User: An aspartate on a helix of glyoxalase from Thalassospira lies against a tryptophan of a designed antibody Fv.

The glyoxalase target is: MYCHDIDAMVAFYSTHFGYQAFTRDGDRIVELRRADGGLILMLHPAGKGQKAGQSLIKLVFDVEDVESTRNTLIKAGVDVGPIHQADNYQFANLKDPAKNSVSISSRAFA

The starting Fv is: VH: QVQLVQSGAEVKKPGASVKVSCKAFGYKFLWHLIHWVRQAPGQGLEWVGWIIPYNGNTNYAQKFQGRVTMTRDTSISTAYMELSRLRSDDTAVYYCARQLGYGGGFDIWGQGTMVTVSS VL: DIQMTQSPSSVSASVGDRVTIACRASESDGYDLNWYQQRPGKAPQLLIYAASNLASGVPSRFSGSGSGTDFTLTINSLQPEDFATYYCQQDSLLGSTFGGGTKLEIK

Co-folded model of the target and the binder:
């Protein structure tokens, strides 16, 4: 993931989605990992011509309780969209600090 | 070394305010929440609130809502807690603590700041 | 608010003993359960996070277990440095609550 503010991105994913940051000496990349596995996020400095939010990609995070997770995110200062009700699960949409599309979804638990 | 260093002890009169500082060393200040926890003499631990250093957003325990203000200065890696309208039962050691990311506990604590409120 | 009930309030034990400390939450979900040790005149120190994960530098004689509302800290083969006060904590971004503490004393 390319971003202009790596510190904001680390803080966002570590605070809200349980990631831990790893760095290596002499490297510009920050690796975000969860203890329970799953997708590794690699944060790379964006080039001056790269604009936020240009990817046609959405990151989806599985959560058991969308309403509770949304309330927690809002309390922490995240702008979260409304809850959408599917047949047997819910989801809500938000943006990360680089304007990438993110969802929280209970579909995995449905 | 990863550490949190707090300002020195304070003696205040009822009705005054106190501002405690907490300076971070040896880690990325913006990457971790800072919590404030107090302990009255001979008593247990009481959570006061948290601040998110990267955006300045806060959450306070209901007991302190309206009397506590948490701030930070990211240029000097320092968090602050200000408690107003002090009462004698606010006499306590006030700790700052870093939260280990990843749903972890408070892995680094400051040394504590004794605040004494007496007439 | 989640209430944390910690028991016993104090325990007397000898070096080499096994001690178990209990913590009960009023609600079963939406938080992480942590354990801290506090020696007299010192700041608390993290022992266990997320119910069962040993914090860095903590001896393996400490262990945490439990889920839902019932959690346990176990100290196997007590050492002289383990006589301290122990606190459980529920923690989430919505707020945090500590248990009342358990003072572990030399018998």
């Amino acid at each position: 993931m390319y971003c202009h503010d790596i510190d904001a991105m680390v803080a966002f994913y570590s605070t809200h989605f349980g990631y831990q940051a790893f760095t290596r000496d002499g490297d510009r990349i920050v690796e975000l990992r969860r203890a329970d596995g799953g997708l590794i996020l690699m944060l790379h400095p964006a080039g001056k011509g790269q604009k936020a939010g240009q990817s046609l990609i959405k990151l989806v995070f599985d959560v058991e309780d969308v309403e509770s997770t949304r309330n927690t995110l809002i309390k922490a200062g995240v702008d979260v969209g409304p809850i959408h009700q599917a047949d047997n699960y819910q989801f809500a949409n938000l943006k990360d600090p680089a304007k990438n599309s993110v969802s929280i979804s209970s579909r995995a638990f449905a | 070394q990863v550490q949190l260093v707090q300002s020195g002890a304070e003696v205040k009169k009822p009705g005054a305010s106190v501002k405690v500082s907490c300076k971070a060393f040896g880690y990325k200040f913006l990457w971790h929440l800072i919590h404030w926890v107090r302990q009255a003499p001979g008593q247990g631990l009481e959570w006061v609130g948290w601040i998110i250093p990267y955006n300045g957003n806060t959450n306070y325990a209901q007991k302190f809502q309206g009397r506590v203000t948490m701030t930070r200065d990211t240029s000097i890696s320092t968090a602050y807690m200000e408690l107003s309208r002090l009462r004698s039962d606010d006499t306590a050691v006030y700790y700052c603590a870093r939260q280990l990311g990843y749903g972890g506990g408070f892995d680094i604590w400051g040394q504590g700041t004794m605040v004494t409120v007496s007439s | 608010d989640i209430q944390m009930t910690q028991s016993p309030s104090s325990v007397s034990a000898s070096v080499g003993d096994r001690v178990t400390i209990a913590c009960r939450a009023s609600e079963s979900d939406g938080y992480d359960l942590n354990w801290y040790q506090q020696r007299p005149g010192k700041a608390p120190q993290l022992l266990i996070y997320a119910a069962s994960n040993l914090a860095s530098g903590v001896p393996s004689r400490f262990s945490g277990s439990g889920s839902g509302t019932d959690f346990t800290l176990t100290i196997n083969s007590l050492q002289p440095e383990d006589f301290a006060t122990y606190y459980c904590q529920q923690d989430s971004l919505l707020g945090s609550t500590f248990g009342g503490g358990t003072k572990l004393e030399i018998k």

How do they meet?

Model: Every structure and binding effect here is computed; none comes from measurement. Numbering is sequential along each chain. Binder residues carry VH or VL, and unprefixed residues are the target's.

That aspartate, Asp7, hydrogen-bonds to VH Trp31 in CDR-H1, which also lies against Val10, Ala21 and Val30. CDR-H2 gathers around Lys75 and Ala76 and reaches Ala11 and His16, while CDR-L3 meets Thr72 and Lys75.

User: Should VL L93W be avoided?

Model: Yes, predicted binding drops. In CDR-L3, VL Leu93 touches only Thr72, whereas tryptophan also reaches Thr15, His16 and Ala76. VH Ile52 gains contact with Thr15, but VH Leu30 leaves Asp7 and VH Asn57 loses its hydrogen bond to the Ala76 backbone. The larger ring may shift the binder's seating.

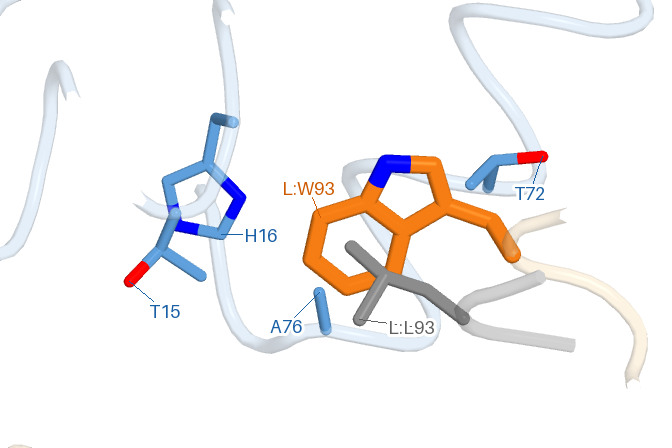
VL L93W is shown with the old side chain gray, the new one orange, and target residues Thr15, His16, Thr72 and Ala76 blue. Dashes in these pictures mark polar contacts in a single prediction; the description keeps to bonds found in a majority of the models.

User: Characterise the effect of VH Y102F on binding.

Model: Neutral: modelled binding is about the same. VH Tyr102, in CDR-H3, only grazes Ser14 and Gly18. Phenylalanine rests against Thr15 and Gly18, and its backbone hydrogen-bonds to that of Ser14. Loss of the bond between VH Asn57 and Ala76 may offset those gains.

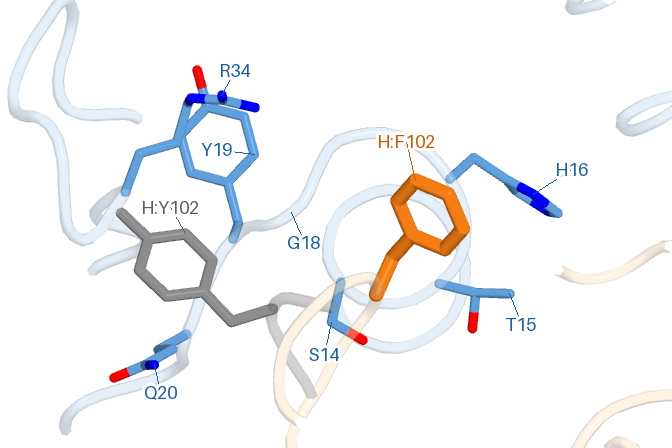
VH Y102F is shown near Ser14, Thr15 and Gly18.

User: Rate VH I52W + VH Y54N as a change.

Model: Very harmful, the predictions suggest. In CDR-H2, VH Ile52 sits against Ala76, while VH Tyr54 covers Ala11 and hydrogen-bonds to His16. The variant cannot be placed reliably on the target. Crowding by tryptophan or loss of the tyrosine ring could be responsible; this trial cannot separate them.

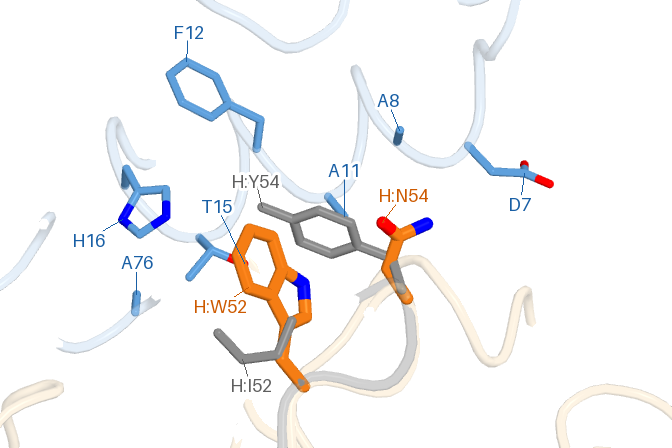
VH I52W + VH Y54N appears with Ala11, His16 and Ala76.

User: True or false: VH Y54K strengthens binding.

Model: False; predicted binding gets far weaker, and no dependable bound arrangement emerges. A flexible, charged lysine probably cannot replace both the tyrosine's flat surface against Ala11 and its hydrogen bond to His16.

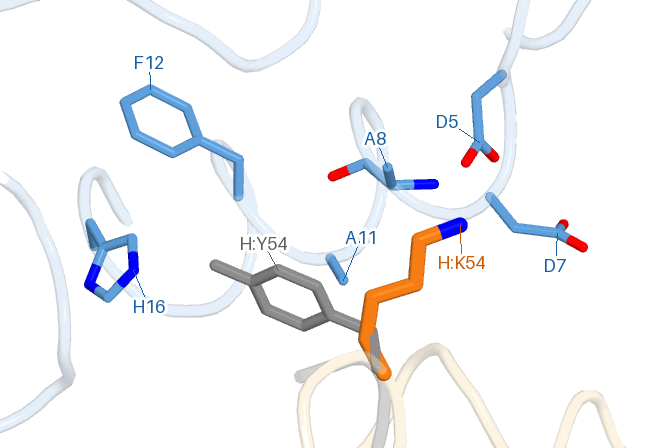
VH Y54K is laid onto the earlier design's pose, near Asp7, Ala11 and His16.

User: Should VH W50V be avoided?

Model: Not necessarily; it is predicted to be neutral. VH Trp50, in CDR-H2, leans on Ala76, whereas the smaller valine keeps no lasting contact. VH Leu30 also stops packing against Asp7, and VH Asn59 against Lys75. The contacts do not explain why these losses cost so little.

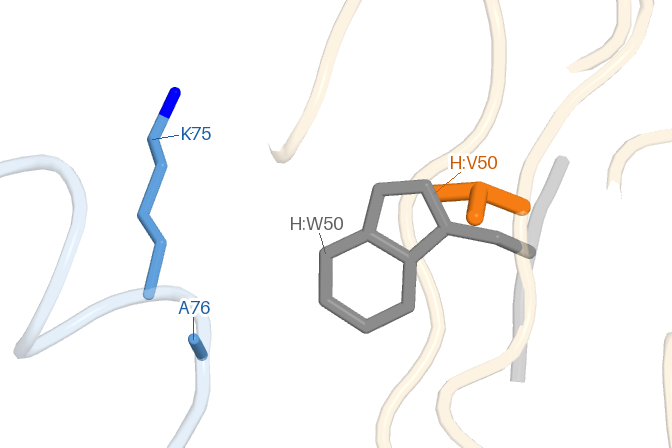
VH W50V is shown beside Lys75 and Ala76.

User: Characterise the effect of VH I52Y + VH N59W.

Model: Unfavourable: computed binding suffers greatly. Beforehand, VH Ile52 meets Ala76, and VH Asn59 both touches and hydrogen-bonds to Lys75. Afterwards, the binder's placement is uncertain. Two larger aromatics may overfill this side of CDR-H2, though neither can be blamed alone.

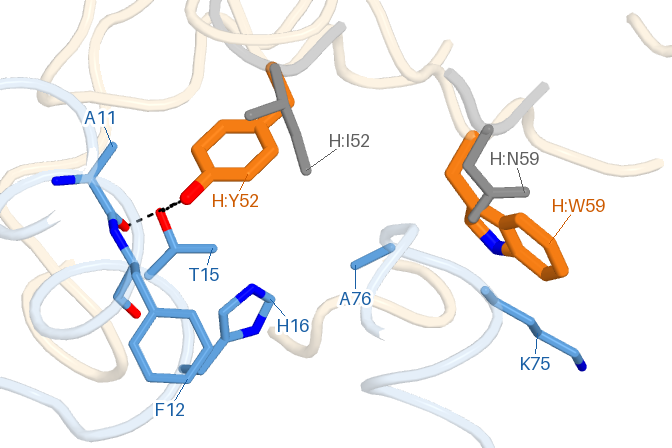
VH I52Y + VH N59W appears with His16, Lys75 and Ala76.

User: How would you rate VH N59L?

Model: Neutral, most likely, going by the prediction. Leucine has no amide to hydrogen-bond with Lys75, and the packing there disappears too. The asparagine's bond may be worth little because water can satisfy the lysine instead.

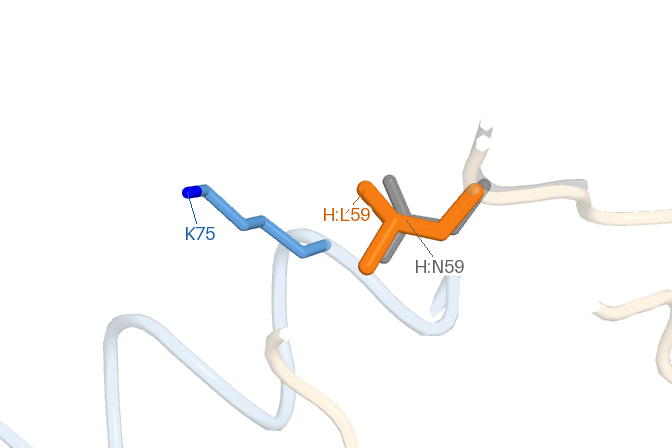
VH N59L is shown beside Lys75.

User: True or false: VH W31M strengthens binding.

Model: False; binding is expected to be much weaker. Tryptophan spans Asp7, Val10, Ala21 and Val30, while the methionine variant has no trustworthy placement. Methionine is hydrophobic too, but this patch probably needs the broad ring and its hydrogen-bond donor for Asp7.

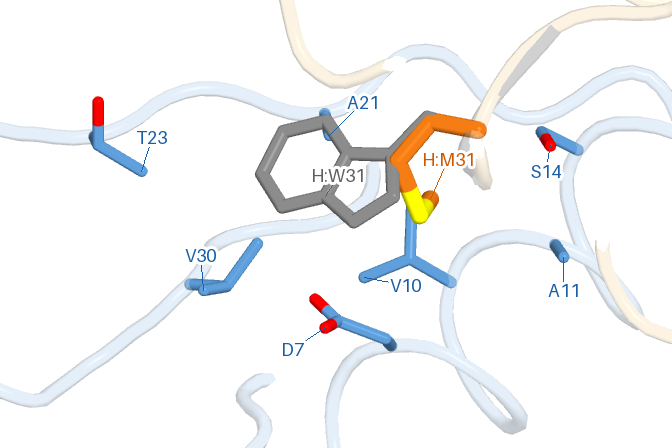
VH W31M is laid onto the earlier design's pose, among Asp7, Val10, Ala21 and Val30.

User: Should VH W31M + VH Y102I be avoided?

Model: Yes, predicted binding drops steeply. The pair replaces the well-seated tryptophan and the tyrosine skimming Ser14 and Gly18, leaving no reliable contacts to read. VH W31M alone does comparable harm, so this says little about isoleucine except that it offers no rescue.

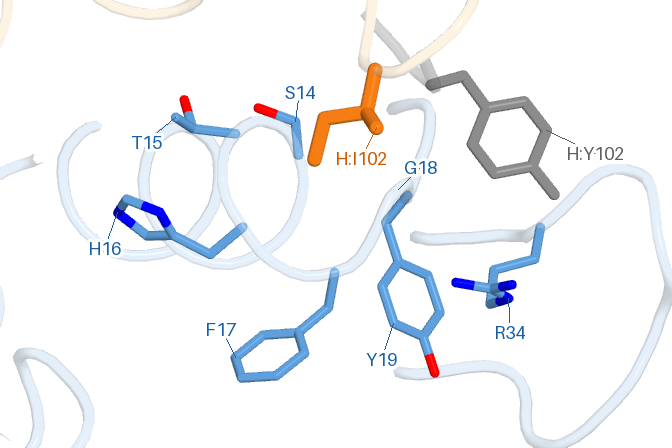
VH Y102I is laid onto the earlier design's pose, near Ser14, Thr15 and Gly18.

User: Characterise the effect of VH L33W + VH Y102I.

Model: Unfavourable: modelled binding suffers. In CDR-H1, VH Leu33 touches Thr15, and tryptophan adds His16 and Ala76. VH Ile102 rests on Thr15, with a hydrogen bond between their backbones, while VH Trp50 moves from Ala76 to Lys75. The added bulk may displace a better fit, but neither change is isolated.

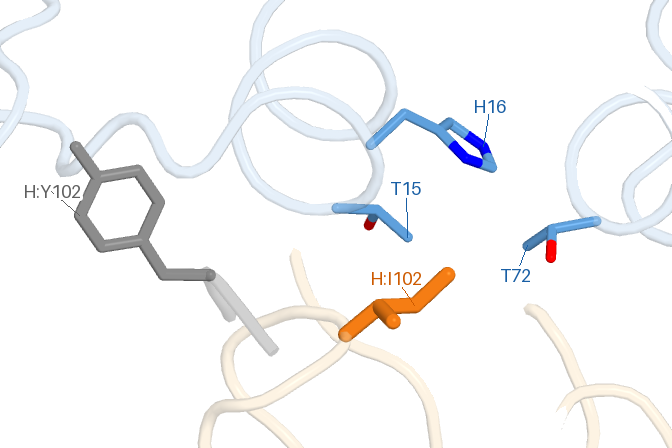
VH Y102I appears near Thr15, His16 and Thr72, with the old binder laid onto the new pose.

User: Rate VH W31I + VH T58Y.

Model: Most likely very harmful to predicted binding. The tryptophan on Asp7 is removed, VH Thr58 in CDR-H2 starts out only brushing Lys75, and the variant finds no convincing position. Losing the ring is a plausible cause, as with methionine, though the new tyrosine may contribute. The starting design remains the running best.

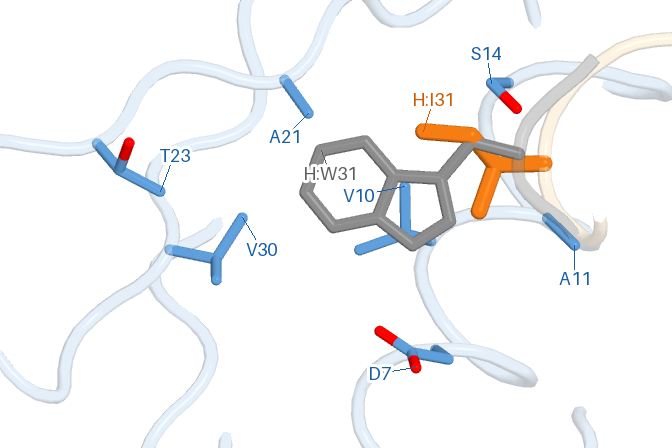
VH W31I is shown among Asp7, Val10, Ala21 and Val30.

User: True or false: VH Y102L strengthens binding.

Model: True, predicted binding improves, and this becomes the running best. In place of tyrosine's glancing contacts, leucine packs against Phe17 and forms a backbone-to-backbone hydrogen bond with Ser14. Phenylalanine makes that bond without a net gain, so leucine's advantage may lie in fitting against Phe17 without disturbing other contacts.

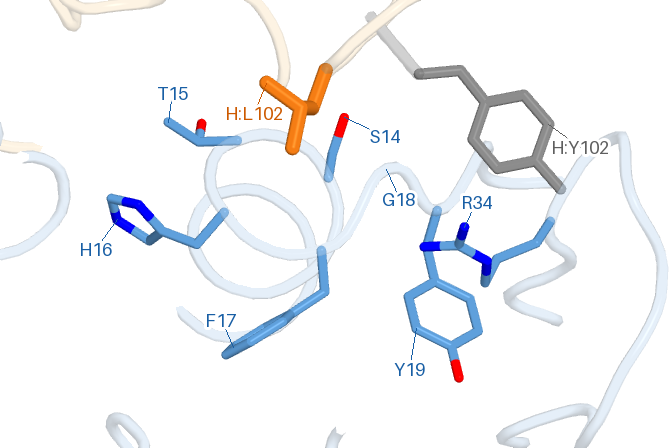
VH Y102L is shown near Ser14, Phe17 and Gly18.

User: On that background, should VH N57F + VL Y49V be avoided?

Model: No, it boosts computed binding, and both changes carry forward. VH Asn57, in CDR-H2, touches Ala76; phenylalanine extends over Gly77 too, although VH Asn59 loses its hydrogen bond to Lys75. In the framework, VL Tyr49 faintly touches Gln20 and Ala35, and valine makes no consistent contact. Small alanine and glycine residues plausibly offer a ring a flat seat, but the credit belongs to the pair.

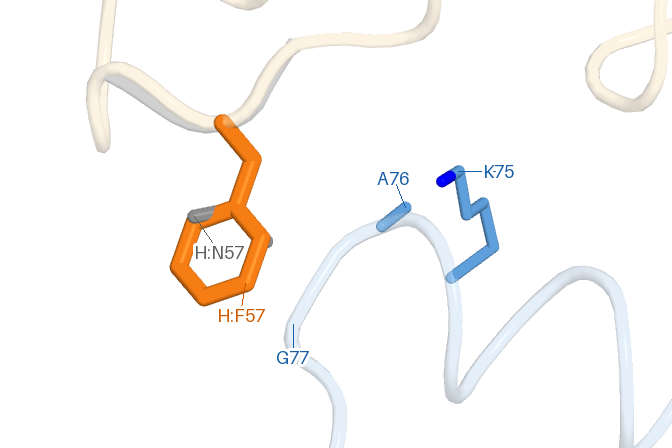
VH N57F is shown with Lys75, Ala76 and Gly77.

User: Characterise the effect of adding VH W50L.

Model: Unfavourable: predicted binding suffers, so tryptophan stays. In the running best it lies against Lys75 and Ala76, and leucine holds neither. VH Asn59 loses Lys75 and VH Leu102 loses Phe17, though VH Trp31 gains a backbone hydrogen bond with Ser14 and VL Leu94 reaches Lys75. Since valine is neutral in the starting design, the cost may depend on the surrounding changes or on leucine's shape.

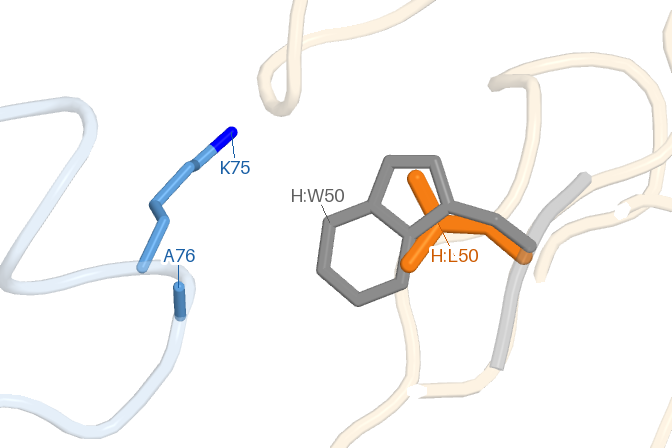
VH W50L is shown beside Lys75 and Ala76.

User: Rate VH G101R as a change.

Model: Beneficial, most likely: modelled binding improves, and the change is kept. In CDR-H3, VH Gly101 scarcely reaches Ser14, whereas arginine lies along Gly18, Tyr19 and Gln20. VH Trp50 gives up Lys75. No salt bridge appears, so the gain probably comes from the long side chain covering more surface.

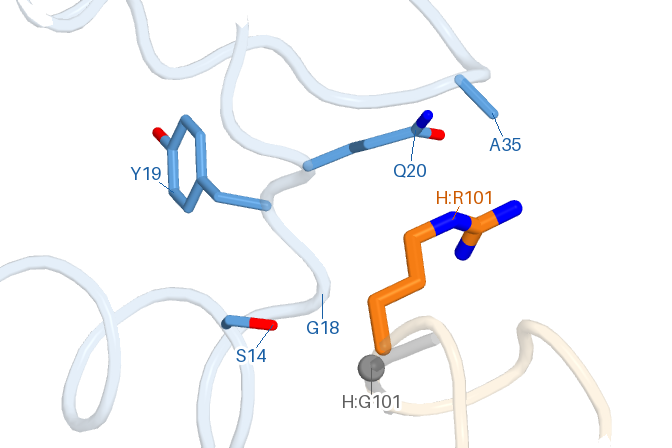
VH G101R is shown alongside Gly18, Tyr19 and Gln20.

User: Which design ranks highest overall?

Model: The one carrying VH N57F + VH G101R + VH Y102L + VL Y49V. It is predicted to bind far better than the start, with a confidently modelled interface.

Its sequence is: VH: QVQLVQSGAEVKKPGASVKVSCKAFGYKFLWHLIHWVRQAPGQGLEWVGWIIPYNGFTNYAQKFQGRVTMTRDTSISTAYMELSRLRSDDTAVYYCARQLRLGGGFDIWGQGTMVTVSS VL: DIQMTQSPSSVSASVGDRVTIACRASESDGYDLNWYQQRPGKAPQLLIVAASNLASGVPSRFSGSGSGTDFTLTINSLQPEDFATYYCQQDSLLGSTFGGGTKLEIK

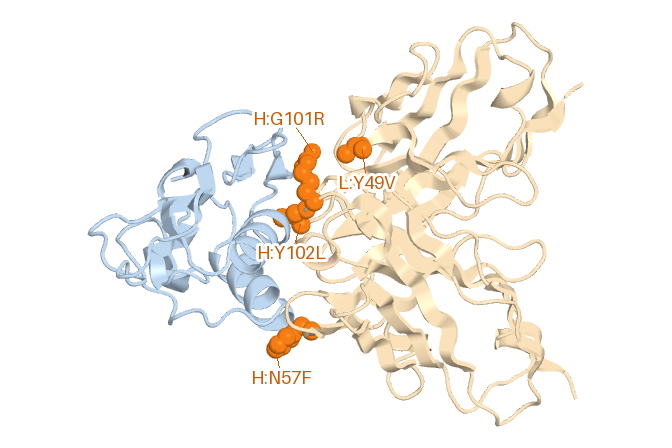
The whole final complex shows the target in pale blue and the binder in pale orange, with side chains that differ from the start as orange spheres.

User: What does this target want from a binder?

Model: The predictions favour two aromatic anchors. VH Trp31 hydrogen-bonds to Asp7 and covers Val10, Ala21, Thr23 and Val30. VH Tyr54, in the final complex, hydrogen-bonds to Asp5 and also lies against Asp7 and Ala8.

Around Ala76 and Gly77, they favour hydrophobic cover from VH Trp50, VH Ile52 and VH Phe57, the last assessed only alongside VL Val49. In CDR-H3, they favour the long VH Arg101 across Gly18 to Gln20, and the compact VH Leu102, which ends up against His16 and keeps its backbone bond to Ser14. A hydrogen bond to Lys75 looks dispensable.

They argue against replacing either anchor or putting tryptophan at VL position 93. Larger aromatics at VH positions 33 and 52 also look risky, on the evidence of paired changes only. Near Thr15, His16 and Ala76, extra bulk can add contacts and still weaken predicted binding.